# Side-chain swaps in a nanobody against a Tannerella protein

A lone tryptophan, set in a strand beside a helical surface of mixed charged and nonpolar residues, is the landmark of this site. The target is a muconolactone isomerase domain-containing protein from Tannerella, possibly just one domain of it, and the binder is a nanobody.

Target sequence: MTEYYLLECMIPDELPDKQFVESTKALLSFSRLMKCPCRQVQGENYWLVELPADQYAFCEAINAFEAFCPLYQIAHSLQYYPVETCPIRVK

Starting nanobody: QVQLQESGGGLVQPGGSLRLSCAASGSISDGSLLGWYRQAPGKQREPVAISITEELGRYAEPVKGRFTISRDNAQNKVYLQMNSLKPEDTAVYYCWLWDADDKDDSWGQGTQVTVSS

Folding the sequences together gives this model.
């Protein structure tokens, strides 16, 4: 595999402070439950969730996050990265 | 087990500045949240600043433009620079960590900040 699919997740800044914290905790907890590592990108205002390479596991993970994210007002976008440019694979 | 120790609190006049520091003992995992809360007498503990990245923070409205959070993951430290202090900022300030693995909040013992002429 020479490429990665990442789910970009952003928690809206306009949420009240308590909700923002709750949504952030929920994202981090859910990504651990799904065994999809979730990391901050230094200097950027979003989270990256690493999705499985296996096609079946990938579809299950995407479906799970698509159902999960709206519950906590988490905006999400699927992104593709070659290994050489992947933001969570820092040289 | 992560333990948090705050320092830098004290008595300061309105318009003054203080810099709070928090040292974490133990490893801070990638899934941890770090920040500062405060609790004034008779009020609930409230978020003040939450570290989004090492360079980016989210701030409560009353402190925007006056407070700056920063963190150094390599040294296991988080800081709160507090400028243009007002009497309304008087509170006990708590360093806060939440670990996604333990799903548990960790709090420092608190440091008193008093802004009074």
């Amino acid at each position: 595999m020479t490429e990665y699919y990442l789910l970009e997740c952003m928690i809206p800044d306009e949420l009240p402070d308590k909700q923002f914290v709750e949504s952030t905790k929920a994202l981090l907890s859910f990504s651990r439950l799904m065994k999809c590592p979730c990391r901050q990108v230094q200097g950027e205002n979003y989270w990256l969730v690493e999705l499985p390479a296996d096609q079946y596991a990938f579809c299950e993970a995407i479906n799970a996050f698509e159902a999960f994210c709206p519950l906590y007002q988490i905006a999400h976008s699927l992104q593709y990265y070659p290994v050489e440019t992947c933001p969570i694979r820092v040289k | 087990q992560v333990q948090l120790q705050e320092s830098g609190g004290g008595l300061v006049q309105p318009g003054g500045s203080l810099r709070l520091s928090c040292a974490a003992s133990g490893s801070i995992s990638d899934g941890s949240l770090l920040g500062w809360y405060r609790q004034a007498p008779g009020k609930q503990r409230e978020p003040v600043a939450i570290s989004i990245t090492e360079e980016l923070g989210r701030y409560a409205e009353p402190v925007k433009g006056r407070f700056t959070i920063s963190r150094d993951n390599a040294q296991n430290k988080v800081y709160l620079q507090m400028n243009s202090l007002k009497p309304e900022d008087t509170a006990v300030y708590y360093c806060w960590l939440w670990d996604a693995d333990d799903k548990d909040d960790s709090w420092g013992q608190g440091t008193q900040v008093t802004v009074s002429s």

All structures and binding outcomes here come from computation, and none has been measured. Numbering is sequential along each chain, with no antibody scheme. Every swap is in the nanobody, and each mutant is built on and compared with the reference, meaning the best design so far.

## A100R

A100, in CDR3, rests against the target's R32. Arginine here is predicted to bind worse, so the starting design remains the reference. The mutant has no reliable pose to inspect, but a long, positive side chain next to R32 plausibly brings both crowding and repulsion.

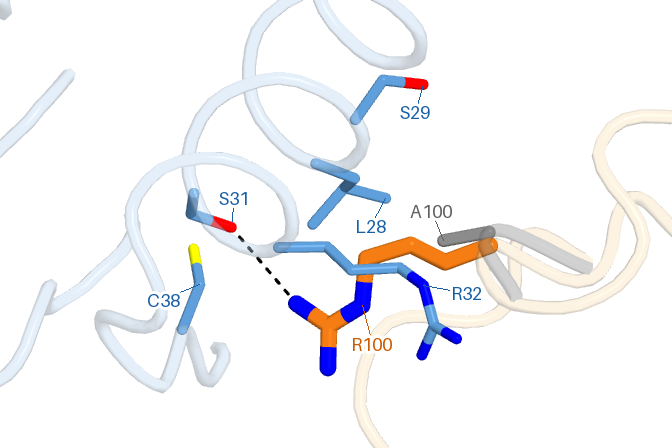
A100R near target L28, S29 and R32, with the old side chain gray, the new one orange and target residues blue. Each close-up shows one of several predicted models, with close polar atoms joined by dashes; the text counts only contacts that most of the models share.

## T53E + R58A

Both positions are in CDR2. T53 only grazes target Q40, V41, G43 and E44. R58 hydrogen-bonds to the backbone of target D13 and L15, forms salt bridges with D13 and D17, and lies against F20.

The pair is a large predicted loss and is dropped. No dependable pose emerges. Alanine cannot replace the arginine's polar network, though glutamate near target E44 could also contribute.

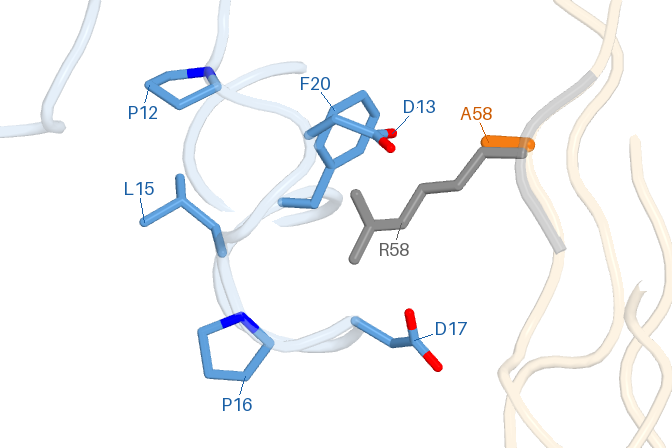
R58A laid onto the earlier design's pose, beside target D13, L15, D17 and F20.

## L33Y

L33, in CDR1, sits against target T24, L28 and that landmark tryptophan, W47. The tyrosine mutant comes out behind in the prediction and is discarded. Its placement is uncertain, so I can only infer that a long, rigid ring fits this largely nonpolar patch less well than leucine.

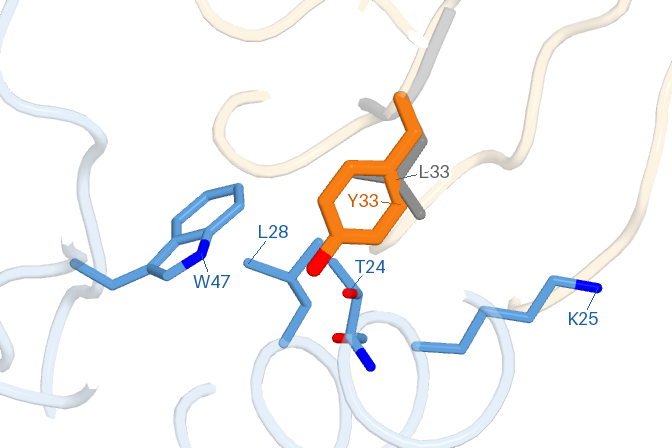
L33Y laid onto the earlier design's pose, near target T24, L28 and W47.

## G31Y

G31, also in CDR1, has no side chain and hardly reaches target L28 and R32. Tyrosine is a predicted gain, and this mutant becomes the reference.

The ring settles against target L28, R32 and C38, and Y31 hydrogen-bonds to the C38 backbone. It probably fills space that glycine leaves empty, which seems to outweigh the nanobody's A100 losing contact with R32.

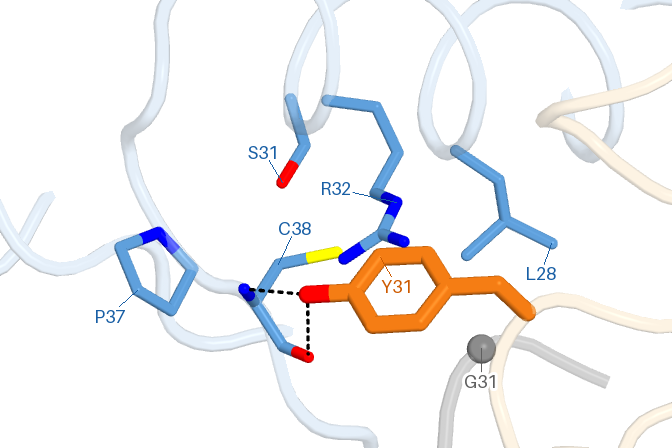
G31Y among target L28, R32 and C38.

## Y31L

Leucine now replaces the tyrosine that contacts target L28, R32 and C38. The swap is predicted to be harmful, so Y31 stays. L31 still meets R32 and C38, and framework P47 picks up target D17, but the L28 contact and the hydrogen bond disappear. Hydrophobicity alone is apparently insufficient.

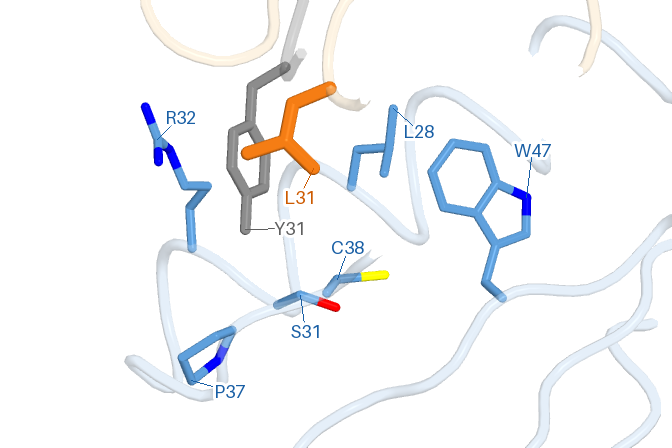
Y31L beside target L28, R32 and C38.

## Y31W

Tryptophan offers a larger ring in place of Y31, with its packing and its bond to the target's C38 backbone. This mutant is predicted to bind worse and is set aside. W31 only skims target L28, R32 and C38, although the nanobody's P47 gains contact with target D17 and K18. The indole may have the wrong shape to reproduce tyrosine's interactions.

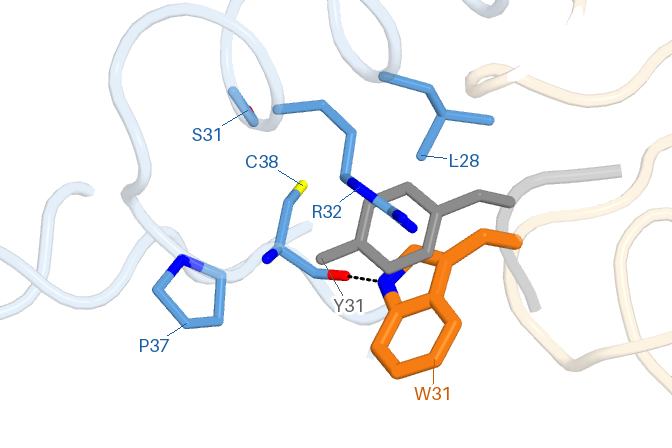
Y31W near target L28, R32 and C38.

## I50L

I50, in CDR2, leans on target V21. Leucine is predicted to be harmless, with no real gain either, and the reference keeps I50. L50 makes the same contact, while the nanobody's P47 adds one with target D17. This small nonpolar spot seems to accept either isomer.

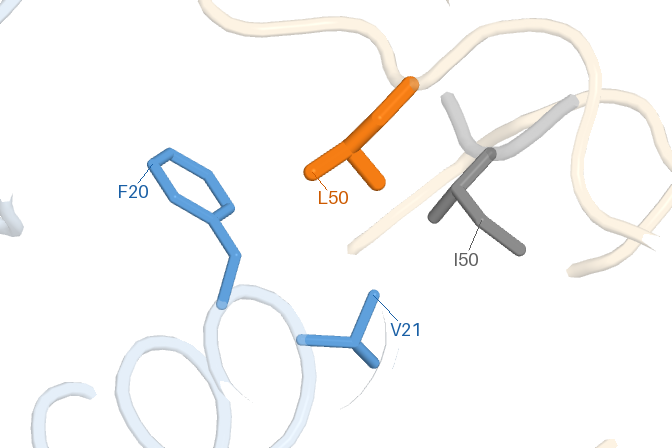
I50L next to target F20 and V21.

## R58L

In the current reference, R58 bonds to the backbone of target D13 and L15, pairs with D17 and touches F20. Leucine comes out behind in the prediction, and arginine is retained.

L58 keeps only the F20 contact. Elsewhere, the nanobody's T53 gains target W47 while its L33 loses target T24. Leucine can imitate arginine's hydrocarbon stem, so the missing charge and hydrogen bonds are the likely cost.

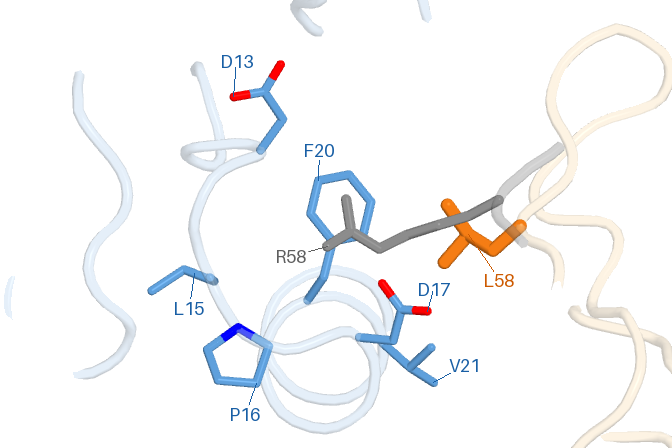
R58L facing target D13, L15, D17 and F20.

## L33R + D105K

L33 contacts target T24 and L28, while D105 in CDR3 forms a salt bridge with target K25. Together the swaps are predicted to bind far worse, and neither is kept. There is no trustworthy pose. Both add positive charge near K25, one on a nonpolar patch and one by reversing a salt bridge, so either could be responsible.

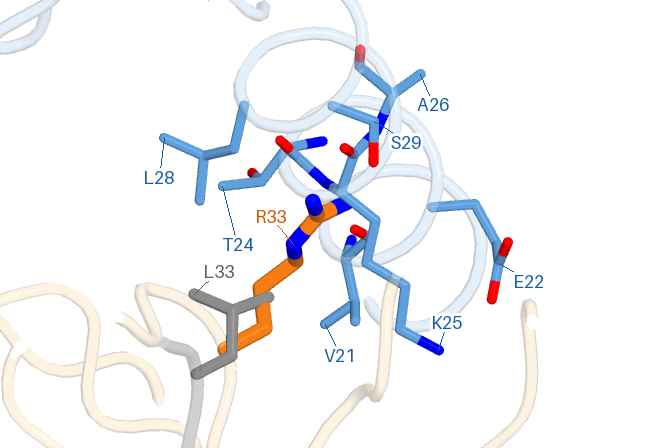
L33R laid onto the earlier design's pose, near target T24, K25 and L28.

## Y31R

Arginine takes the place of Y31 against target L28, R32 and C38. The result is a large predicted loss, leaving the reference unchanged. R31 ends up close to the like charge of target R32 without tyrosine's contacts, and the nanobody's W96 loses target K25. Repulsion probably compounds the lost packing.

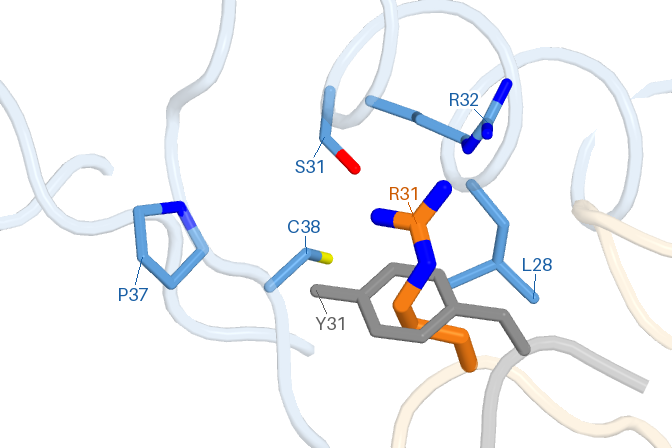
R31 replacing Y31 near target L28, R32 and C38.

## D101E

D101, in CDR3, makes a salt bridge with target R32. Lengthening it to glutamate is predicted to be harmful, so aspartate stays. The bridge survives and the nanobody's P47 gains target D17, so the contacts don't explain the result. Glutamate's extra flexibility is one possible cost.

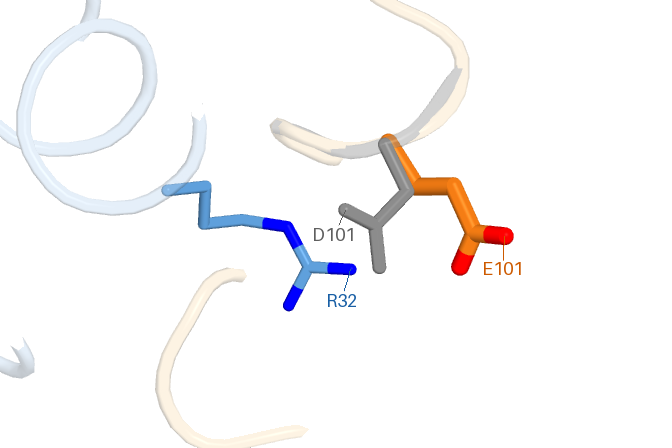
D101E with target R32.

## Y31W + E55R

Y31 packs against target L28, R32 and C38, and E55 in CDR2 touches target Q42. This combination comes out behind in the prediction and is not carried forward.

Here W31 packs broadly, against target L28, S31, R32, P37 and C38, but lacks tyrosine's hydrogen bond. R55 hardly reaches Q42. Since Y31W alone is also a predicted loss, E55R's own effect is unclear, and broader packing is evidently no guarantee of a gain.

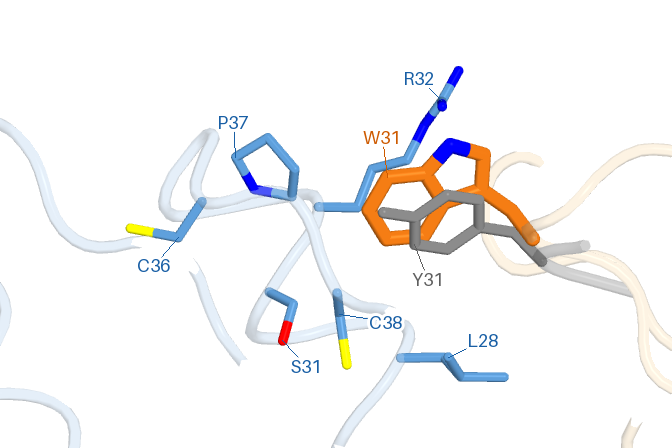
Y31W among target L28, S31, R32, P37 and C38.

## R58N

Asparagine is a short, neutral, polar substitute for R58, which engages target D13, L15, D17 and F20. The mutant is predicted to bind far worse and is dropped. It yields no convincing pose. An amide can donate hydrogen bonds, but it probably lacks the reach and charge this acidic patch calls for.

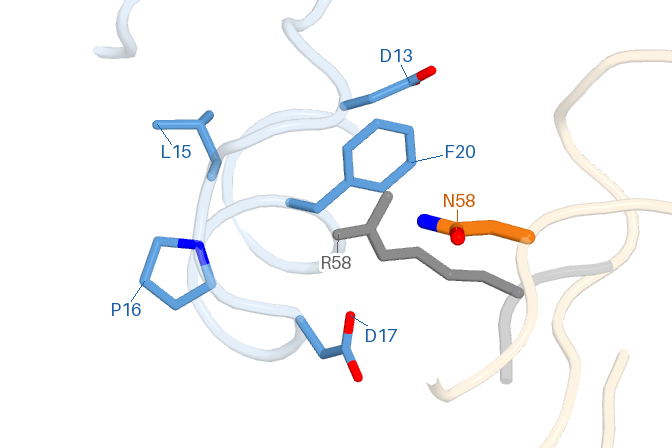
R58N near target D13, L15, D17 and F20.

## D101Q

This swap removes the charge that D101 pairs with target R32. It is a predicted loss, and D101 remains. Q101 makes only glancing contact with R32. Taken with D101E, this suggests that the position favors both a negative charge and a short side chain.

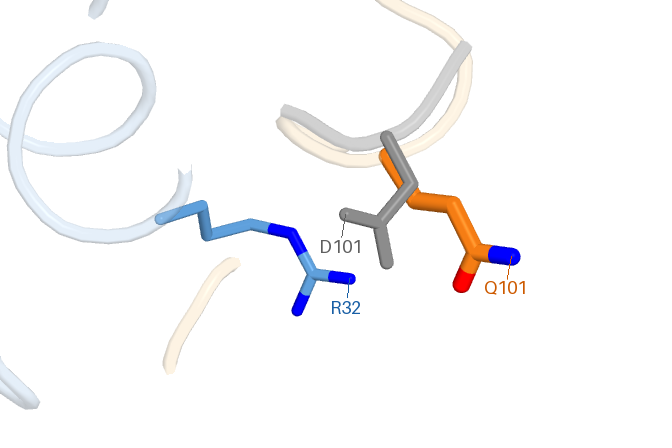
D101Q beside target R32.

## T53P + R58D

In the reference, T53 touches target Q40, and R58 holds its network with target D13, L15, D17 and F20. The double mutant is predicted to bind worse, so neither swap is adopted.

P53 has no lasting target contact. D58 touches L15 and F20 but makes none of the polar links, while the nanobody's Y31 gains target S31. An acid facing D13 and D17 looks unfavorable, although proline's share cannot be separated out.

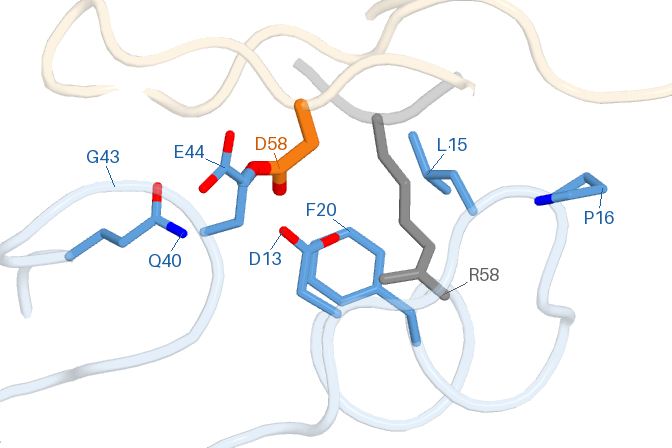
R58D near target D13, L15 and F20.

## A100Y

A100 now lies against target L28. With tyrosine here, the mutant comes out far behind in the prediction and is discarded. No pose is reliable enough to read. Arginine and tyrosine differ chemically but are both large, so limited room is the simplest inference for this position.

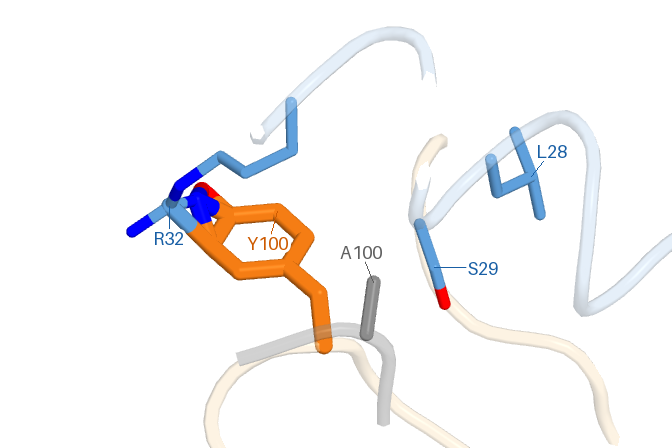
A100Y near target L28, S29 and R32.

## W98Y

W98, in CDR3, lies across target K25 and L28. Tyrosine is predicted to be helpful, making this mutant the new reference.

Y98 keeps K25, gives up L28 and hydrogen-bonds to target S29. The nanobody's A100 gains a backbone hydrogen bond to S29, its K103 touches that serine too, and its P47 meets target K18. The smaller ring and its hydroxyl may let CDR3 sit more snugly on the helix.

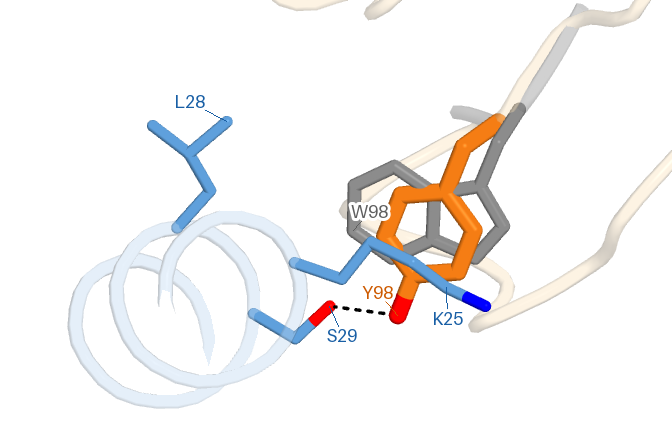
W98Y beside target K25, L28 and S29.

## L56M + D102T

L56, in CDR2, touches target Q40, whereas D102 in CDR3 has no persistent target contact. The pair comes out ahead in the prediction, and both swaps join the reference.

M56 still touches Q40, and T102 still has no regular partner, so the contacts leave the gain unexplained. Methionine's flexibility or a change in CDR3's shape or charge could matter, but neither swap is tested alone.

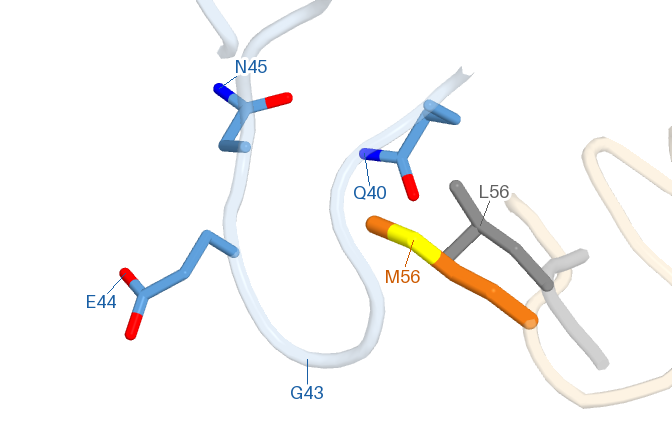
L56M near target Q40, G43, E44 and N45.

## Y31S + Y98W

In this reference, Y31's contact is with target R32, while Y98 lies on target K25 and bonds to S29. Replacing both is predicted to be harmful, so the tyrosines stay.

The new serine only brushes target L28 and R32. W98 regains L28 but lacks the S29 bond. The nanobody's A100 loses both its L28 contact and its S29 bond, and its L33 loses K25. This fits the earlier results at both positions, though the cost cannot be divided between them.

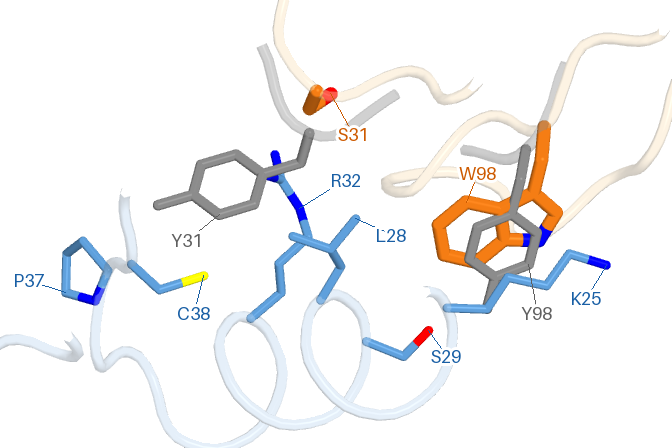
Y31S + Y98W near target K25, L28, S29 and R32.

## What this target wants from a binder

The best design overall carries G31Y + L56M + W98Y + D102T. It is predicted to bind far better than the starting nanobody, with moderate confidence in the modelled interface.

Final nanobody: QVQLQESGGGLVQPGGSLRLSCAASGSISDYSLLGWYRQAPGKQREPVAISITEEMGRYAEPVKGRFTISRDNAQNKVYLQMNSLKPEDTAVYYCWLYDADTKDDSWGQGTQVTVSS

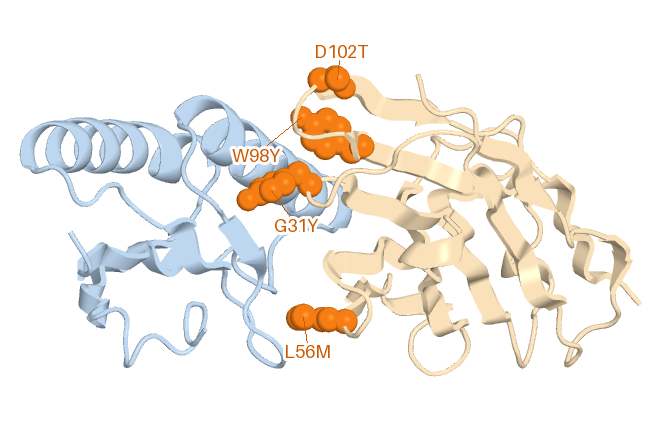
The final complex, with the target pale blue, the nanobody pale orange and side chains that differ from the start as orange spheres.

The predictions favor complementary charges around a nonpolar center. The nanobody's R58 supplies a long, positive hydrogen-bond donor for target D13, L15 and D17. Its D101 offers a short acid to target R32, and its D105 pairs with target K25, although D105 is never changed alone.

Between those charges, the favored design has leucine at 33 against target T24, K25 and L28, and isoleucine at 50 against V21, where leucine does about as well. The nanobody's P47, I52 and W96 add packing, and its framework Q44 and R45 hydrogen-bond to target K18, but no mutant tests these.

Tyrosine is preferred at nanobody position 98, where it reaches target S29, and at 31, where it rests on target R32. Y31's earlier bond to target C38 is absent from the final model, so it may not be essential. M56 and T102 are supported only as a pair.

The predictions argue against replacing R58, adding bulk at 33 or 100, lengthening or neutralizing D101, and placing positive charge beside target R32. At both 31 and 98, they favor tyrosine over the larger ring of tryptophan.